# A nanobody against a clan AA aspartic protease

The target was a clan AA aspartic protease: MGHTIVDIEISDMNGKHSEKVKALVDTGATLTTLPKQLADKLGIEPIRTEYVRTGAGIVKLDRGRAYIKLCGKEDAFSVWISDFIDKVLLGVVVLQSLGFEVDPTTEKLKPVPLLLY

The starting nanobody, numbered sequentially along its chain, was: QVQLQESGGGLVAAGGSLRLSCAASGNISSFILMGWYRQAPGKERELVASISRDGITDYADSVKGRFTISRDNAKNTVYLAMASLKPEDTAVYYCAALRRLNFGGGLGRVDAYQYWGQGTQVTVSS

Predicted structure:
Amino acid sequence: MGHTIVDIEISDMNGKHSEKVKALVDTGATLTTLPKQLADKLGIEPIRTEYVRTGAGIVKLDRGRAYIKLCGKEDAFSVWISDFIDKVLLGVVVLQSLGFEVDPTTEKLKPVPLLLY
Amino acid sequence: QVQLQESGGGLVAAGGSLRLSCAASGNISSFILMGWYRQAPGKERELVASISRDGITDYADSVKGRFTISRDNAKNTVYLAMASLKPEDTAVYYCAALRRLNFGGGLGRVDAYQYWGQGTQVTVSS
Repeated sequence: MGHTIVDIEISDMNGKHSEKVKALVDTGATLTTLPKQLADKLGIEPIRTEYVRTGAGIVKLDRGRAYIKLCGKEDAFSVWISDFIDKVLLGVVVLQSLGFEVDPTTEKLKPVPLLLY
Repeated sequence: QVQLQESGGGLVAAGGSLRLSCAASGNISSFILMGWYRQAPGKERELVASISRDGITDYADSVKGRFTISRDNAKNTVYLAMASLKPEDTAVYYCAALRRLNFGGGLGRVDAYQYWGQGTQVTVSS
């Protein structure tokens, strides 16, 4: 299984803090997951804690919100916040909402059209 | 380096009980998840039970109510108590642990566990 790493910018909802980071695309995850250390640095506060079933078991994750910018496109997203990851895991919702998919041949993101009709 | 060693497997009659132990060479309180997998001949390895750092357990439907996972941080050991054993529980049982997700891992990946034991055979005779 290959790895797709992309550059993104993550900001808090008030626009006070912003960081450019590398993220690993995680096509098996709905929401983007932030390391707790990064969320703290950006002032992204947990809204609630929830239990999330993963392929490895049930884990406790915090839920927050953040702006995410990818390849010149941005929007606000719900995110998970985790104390057991070192890198941002970019989830499927961000890819689909901003009009990207993983190219299986190159393992890089490619733009795809959004059908707004 | 973390080493995991399973014990407690063996041959048991249907309806019987076994308790598997997984001793870790490191401090298990640092793992976010530990679990038991099993693999029967000709089948894919499947997660049987997991226990989080916070004590949250999860079980495969096929073992709910019959198997109990637990952990003892002072002894660096995770247990799988198996009761009401059936012939379909026959498999090699593996202990696994996850400390942190690094590159290549993800929350949606089935095989996120980093450390694995060598396995212990459980055979349930009819």

All structures and binding outcomes described here were computed by a predictive model rather than measured.

## CDR1 and CDR2 along the target's strands

The first variant combined Asp58→Glu in CDR2 with Gly105→Ser in CDR3 and ranked lower than the starting design, which remained the reference. Like the aspartate, Glu58 formed a salt bridge with target Arg53 and packed on target Ile58. Ser105 found no steady partner, and losses elsewhere included the salt bridge from binder Asp54 to target Lys60. Either change could have been responsible.

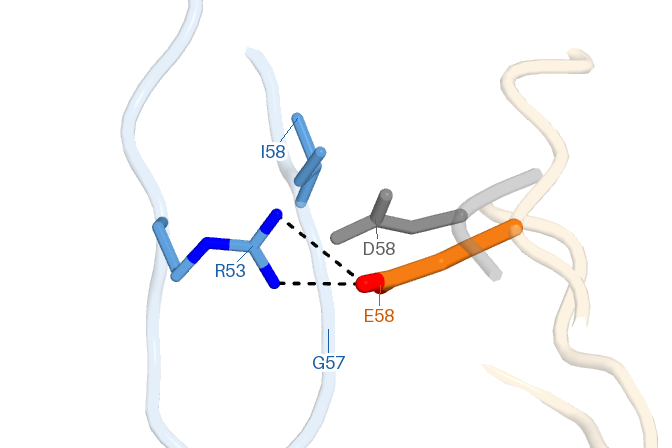
Asp58→Glu near target Arg53, Gly57 and Ile58, with the old side chain gray, the new one orange and target residues blue. The close-ups each come from a single predicted structure, whose polar contacts are dashed; the discussion ignores those that don't recur across predictions.

Leu33→Phe in CDR1, together with Arg109→Ser in CDR3, left the ranking about level, so the reference stood. The leucine had rested on target Ala56, Gly57 and Val59, and the broader ring also reached Ile58. Ser109, however, gave up the arginine's packing on target Met1. A gain may have offset a loss, or neither mattered much.

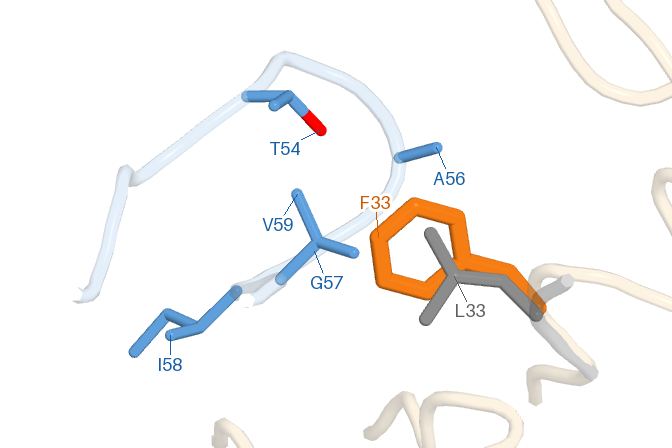
Leu33→Phe beside target Thr54 and Ala56 through Val59.

With Ile56→Leu and Asp58→Val in CDR2, the variant was expected to be a much weaker binder and was dropped. Binder Ile56 had packed on target Tyr51 and Ile58, while Asp58 had paired with target Arg53. Valine cannot form that salt bridge, but the model could not place this variant reliably, so the cause remained uncertain.

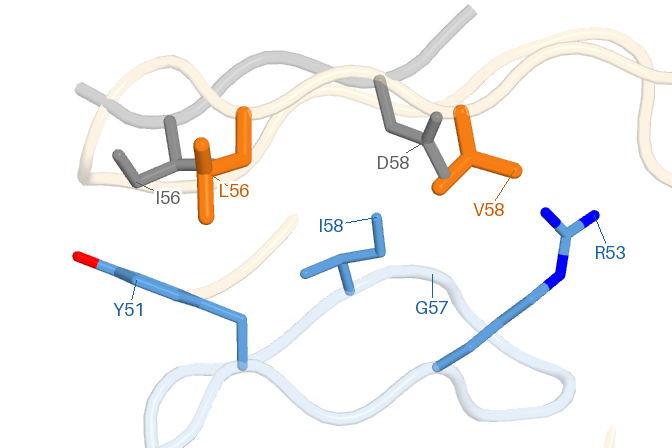
Ile56→Leu and Asp58→Val with target Tyr51, Arg53, Gly57 and Ile58.

The single CDR2 change Arg53→Ser ranked higher and became the reference. The binder's arginine had formed a salt bridge with target Asp83, whereas serine only grazed Phe84. The nanobody shifted: its Ile32, Arg100 and Leu101 gained packing on target Val59, Asp86 and Leu61, respectively, and its Phe103 left target Ile5 and Lys87. Removing the long side chain probably allowed a better overall fit, worth more than the salt bridge.

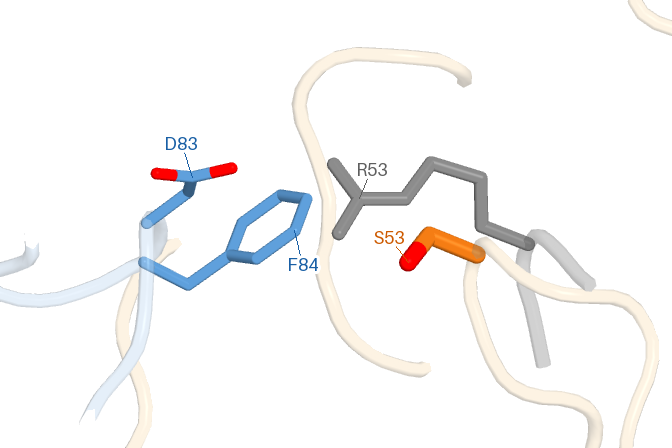
Arg53→Ser on the binder, near target Asp83 and Phe84.

Leu33→Phe, now paired with Leu107→Ile in CDR3, gave a variant expected to bind more strongly, and both changes were carried forward. The ring again added target Ile58 to the leucine's contacts. Leu107 had lacked a steady partner in the shifted pose, but Ile107 packed on target Arg53. Binder Ser50 also gained a hydrogen bond to the backbone of target Ala56, and Ser52 and Ala112 gained packing on target Val59 and Gly55. Fuller coverage of this stretch plausibly helped, though neither change could be credited alone.

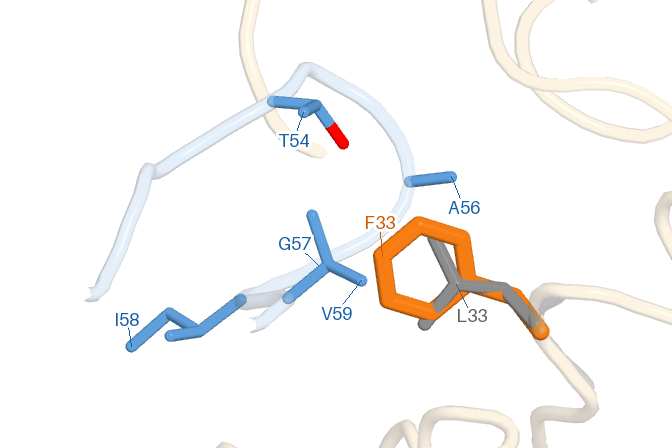
Leu33→Phe against target Ala56, Gly57, Ile58 and Val59.

## CDR3 and the neighboring loops

Phe103→Leu in CDR3 lowered the ranking and was not kept. In the reference, the phenylalanine packed among target Asp26, Gly28, Ala29, Thr54, Leu61, Trp80 and Leu89, with a backbone hydrogen bond to Asp26. Leucine retained only Ala29 and Trp80. It was apparently too small to fill this largely nonpolar pocket.

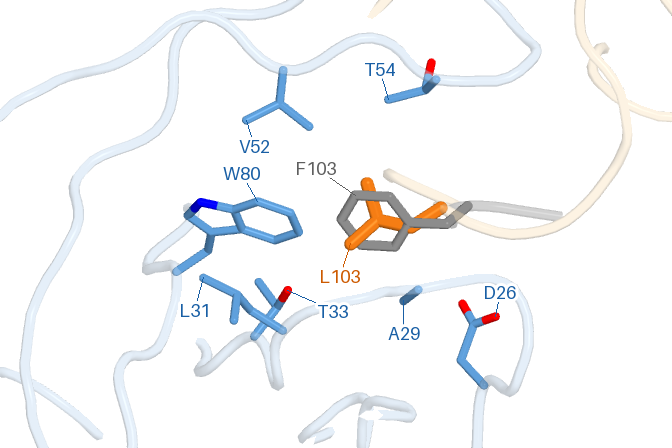
Phe103→Leu among target residues including Asp26, Ala29, Thr54 and Trp80.

A variant carrying Ser50→Gly and Asp54→Tyr, both in CDR2, ranked far below the reference and was discarded. Ser50 had hydrogen-bonded to the backbone of target Ala56, and Asp54 had lain at the fringe of target Lys60. Glycine removed a hydroxyl, and tyrosine replaced a charge with bulk. No dependable pose emerged to show which mattered.

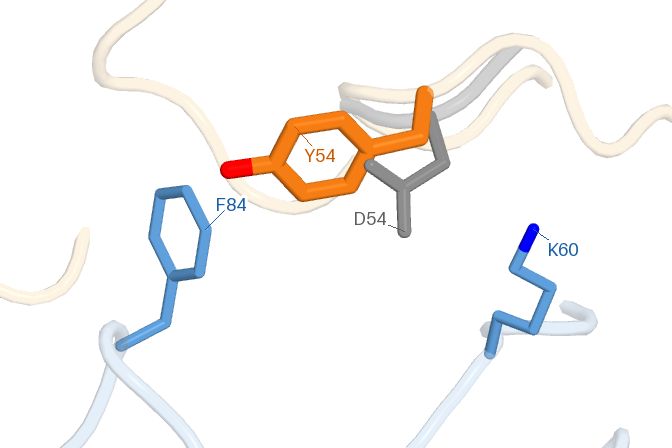
Asp54→Tyr near target Lys60 and Phe84, with the variant laid onto the reference pose.

Leu98→Ile in CDR3 was expected to weaken binding greatly, and leucine stayed. Both residues only brushed target Ala56, so direct contacts did not explain the result. Binder Ser52, Asp58 and Ala112 lost their packing on target Val59, Ile58 and Gly55, despite gains elsewhere. Isoleucine branches closer to the backbone and may have disturbed how the loops were supported.

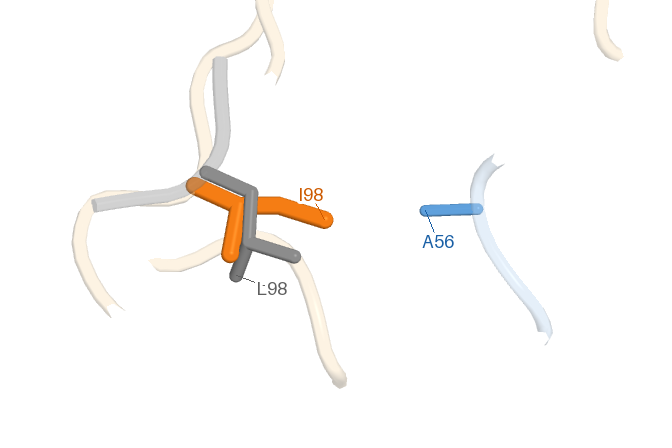
Leu98→Ile near target Ala56.

The CDR1 pair Ser29→Met and Phe33→Met ranked lower, leaving the reference in place. Position 29 stayed at the margin of target Phe84. Met33 kept target Ala56, Gly57 and Ile58 but lost Val59, and binder Ser50 lost its hydrogen bond. A flexible chain may have covered the strand less well than a flat ring, although Met29 could also have contributed.

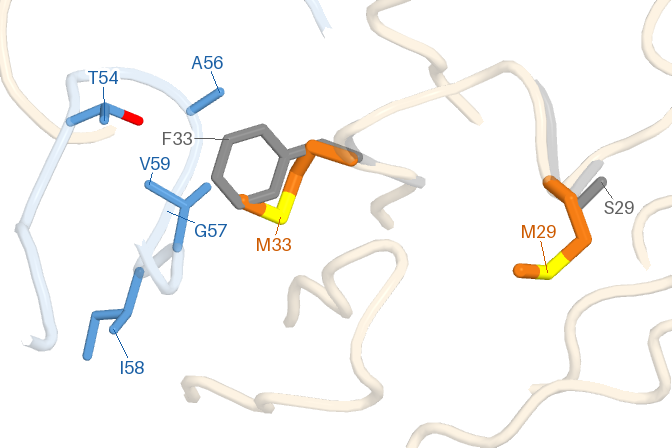
Ser29→Met and Phe33→Met, shown with target Thr54 and Ala56 through Val59.

Gly106→Ala in CDR3 made no appreciable difference to the ranking and was not adopted. Both residues made only glancing contact with target Gly55, suggesting room for a methyl group but little for it to do.

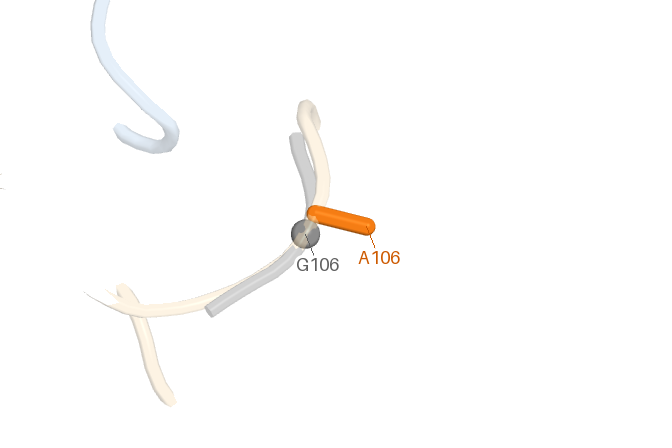
Gly106→Ala, with no target residue close enough to be drawn.

Combining Phe103→Leu with Ile107→Leu produced a variant expected to be a weaker binder, so the reference held. Position 107 packed on target Arg53 with either side chain, while Leu103 again touched only target Ala29 and Trp80. Since Phe103→Leu had lowered the ranking by itself, the underfilled pocket was the likeliest explanation.

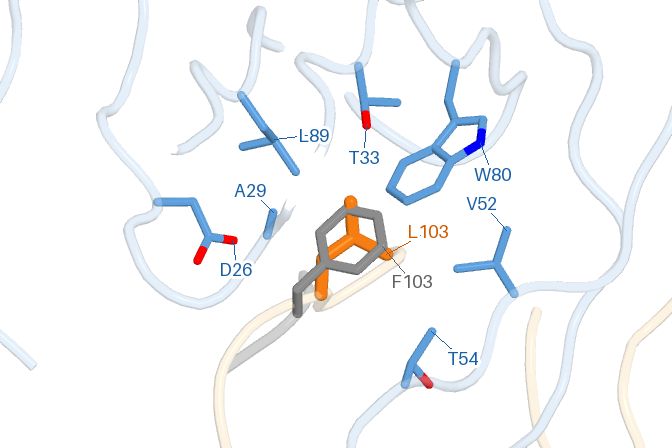
Phe103→Leu near target Asp26, Ala29, Thr54, Trp80 and Leu89.

Phe103→Tyr with Ala112→Leu, also in CDR3, ranked lower and was set aside. The pose shifted, and neither new residue held a steady contact: position 103 left its pocket, and position 112 left target Gly55 and Ala56. Binder Asn102 gained a hydrogen bond to target Asp86, evidently without making up the loss. The tyrosine hydroxyl may have suited the pocket poorly, or leucine may have crowded the target loop.

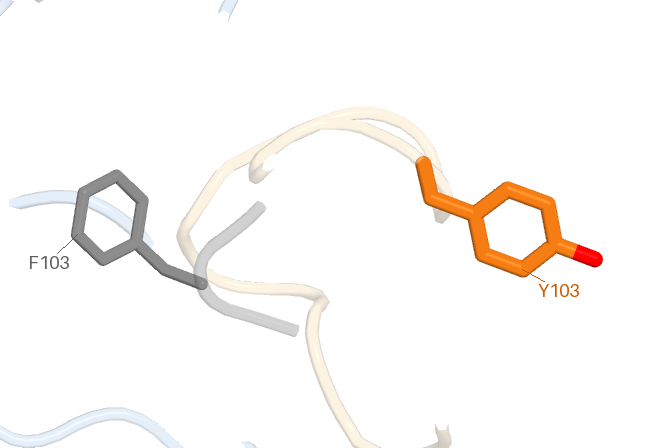
Phe103→Tyr, with the old binder laid onto the new pose and no target residue near enough to be drawn.

## Around the target's Gly55–Ala56 loop

Gly106→Ala together with Ala112→Asn ranked higher, and this variant became the reference. Ala106 remained peripheral. Asn112 kept the alanine's packing on target Gly55 and Ala56 and added a hydrogen bond to the Gly55 backbone, although binder Ser50 lost its bond to Ala56. Because Gly106→Ala alone had been neutral, the asparagine probably supplied the benefit. Its short amide is well suited to pairing with exposed backbone.

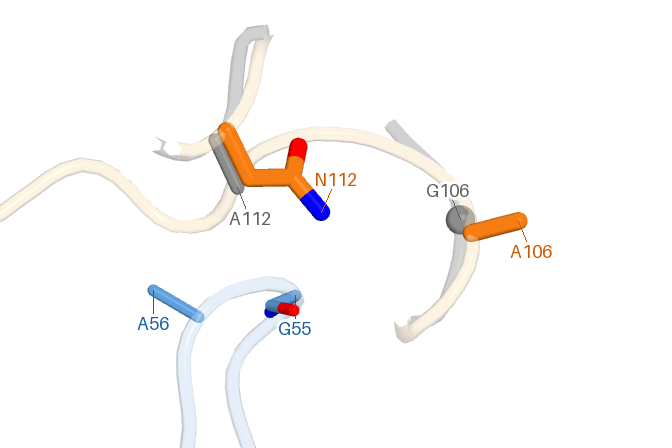
Gly106→Ala and Ala112→Asn, shown with target Gly55 and Ala56.

The CDR3 changes Asn102→Arg and Gly105→Arg were expected to make a far weaker binder, and neither was retained. The original residues had only skimmed the target, and the arginines formed no salt bridges. Between them, Phe103 lost its packing on target Asp26 and Gly28 and a backbone hydrogen bond with Gly55. The long, charged neighbors may have unseated the ring.

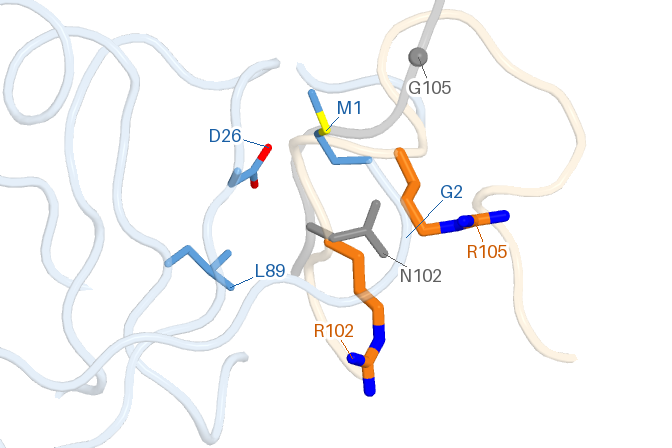
Asn102→Arg and Gly105→Arg with target Met1, Gly2, Asp26 and Leu89.

On its own, Phe33→Ile in CDR1 ranked much lower, so phenylalanine remained. Isoleucine packed on target Ala56, Gly57 and Val59 but missed Ile58, and binder Ile56 lost contact with target Lys60. Hydrophobicity alone seemed insufficient here, and the ring's breadth probably mattered.

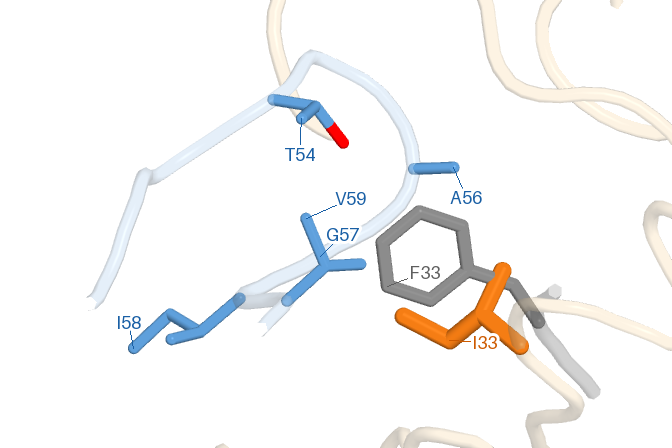
Phe33→Ile beside target Ala56, Gly57, Ile58 and Val59.

Restoring the starting residues with Phe33→Leu and Ile107→Leu gave a variant expected to bind more weakly, and the reference was unchanged. Leu33 fell short of target Ile58, Leu107 lost steady contact with target Arg53, and binder Ser52 came away from target Val59. This mirrored the earlier gain from the opposite pair of changes, again without separating them.

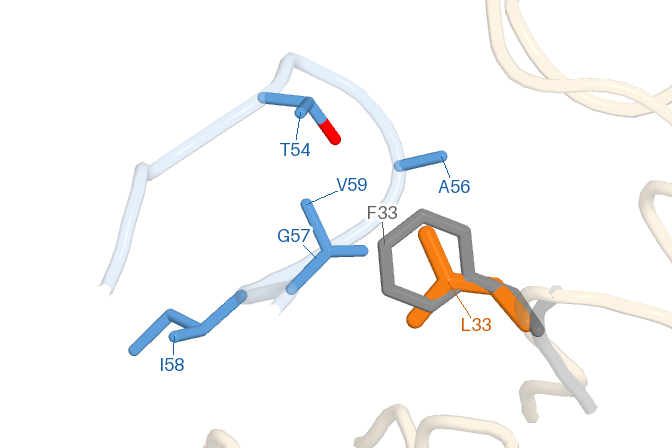
Phe33→Leu alongside target Thr54 and Ala56 through Val59.

## What the target wants from a binder

The best design carried Leu33→Phe, Arg53→Ser, Gly106→Ala, Leu107→Ile and Ala112→Asn. It ranked far higher than the starting nanobody, and its interface was predicted with confidence.

Its sequence was: QVQLQESGGGLVAAGGSLRLSCAASGNISSFIFMGWYRQAPGKERELVASISSDGITDYADSVKGRFTISRDNAKNTVYLAMASLKPEDTAVYYCAALRRLNFGGAIGRVDNYQYWGQGTQVTVSS

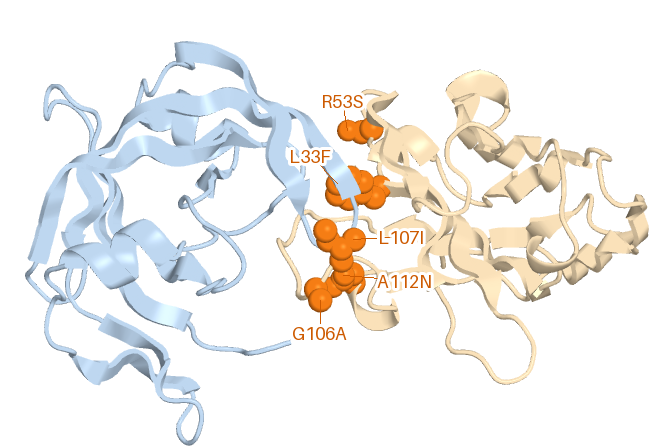
The final complex, with the target pale blue, the binder pale orange and side chains that differ from the start as orange spheres.

The predictions favored phenylalanine at two binder positions: 33, lying across target Ala56 through Val59, and 103, filling the pocket bordered by target Ala29, Leu61, Trp80 and Leu89. They preferred serine to arginine at binder position 53. They also favored designs with Ile107 against target Arg53 and Asn112 bonded to the Gly55 backbone, though neither change was tested alone.

In the modelled interface, binder Ile32 and Leu101 supplied nonpolar packing around target Phe84, and Ile56 covered target Tyr51 and Ile58. Binder Asp58 and Arg100 formed salt bridges with target Arg53 and Asp86, while Gly108 and Tyr113 hydrogen-bonded to the backbone of the target's Gly55–Ala56 loop.

The predictions disfavored smaller aliphatic replacements for either phenylalanine, isoleucine at binder position 98, and the pair of arginines at 102 and 105. Variants that replaced binder Asp58 or put tyrosine at 103 also ranked lower, although each carried another change that may have shared the responsibility.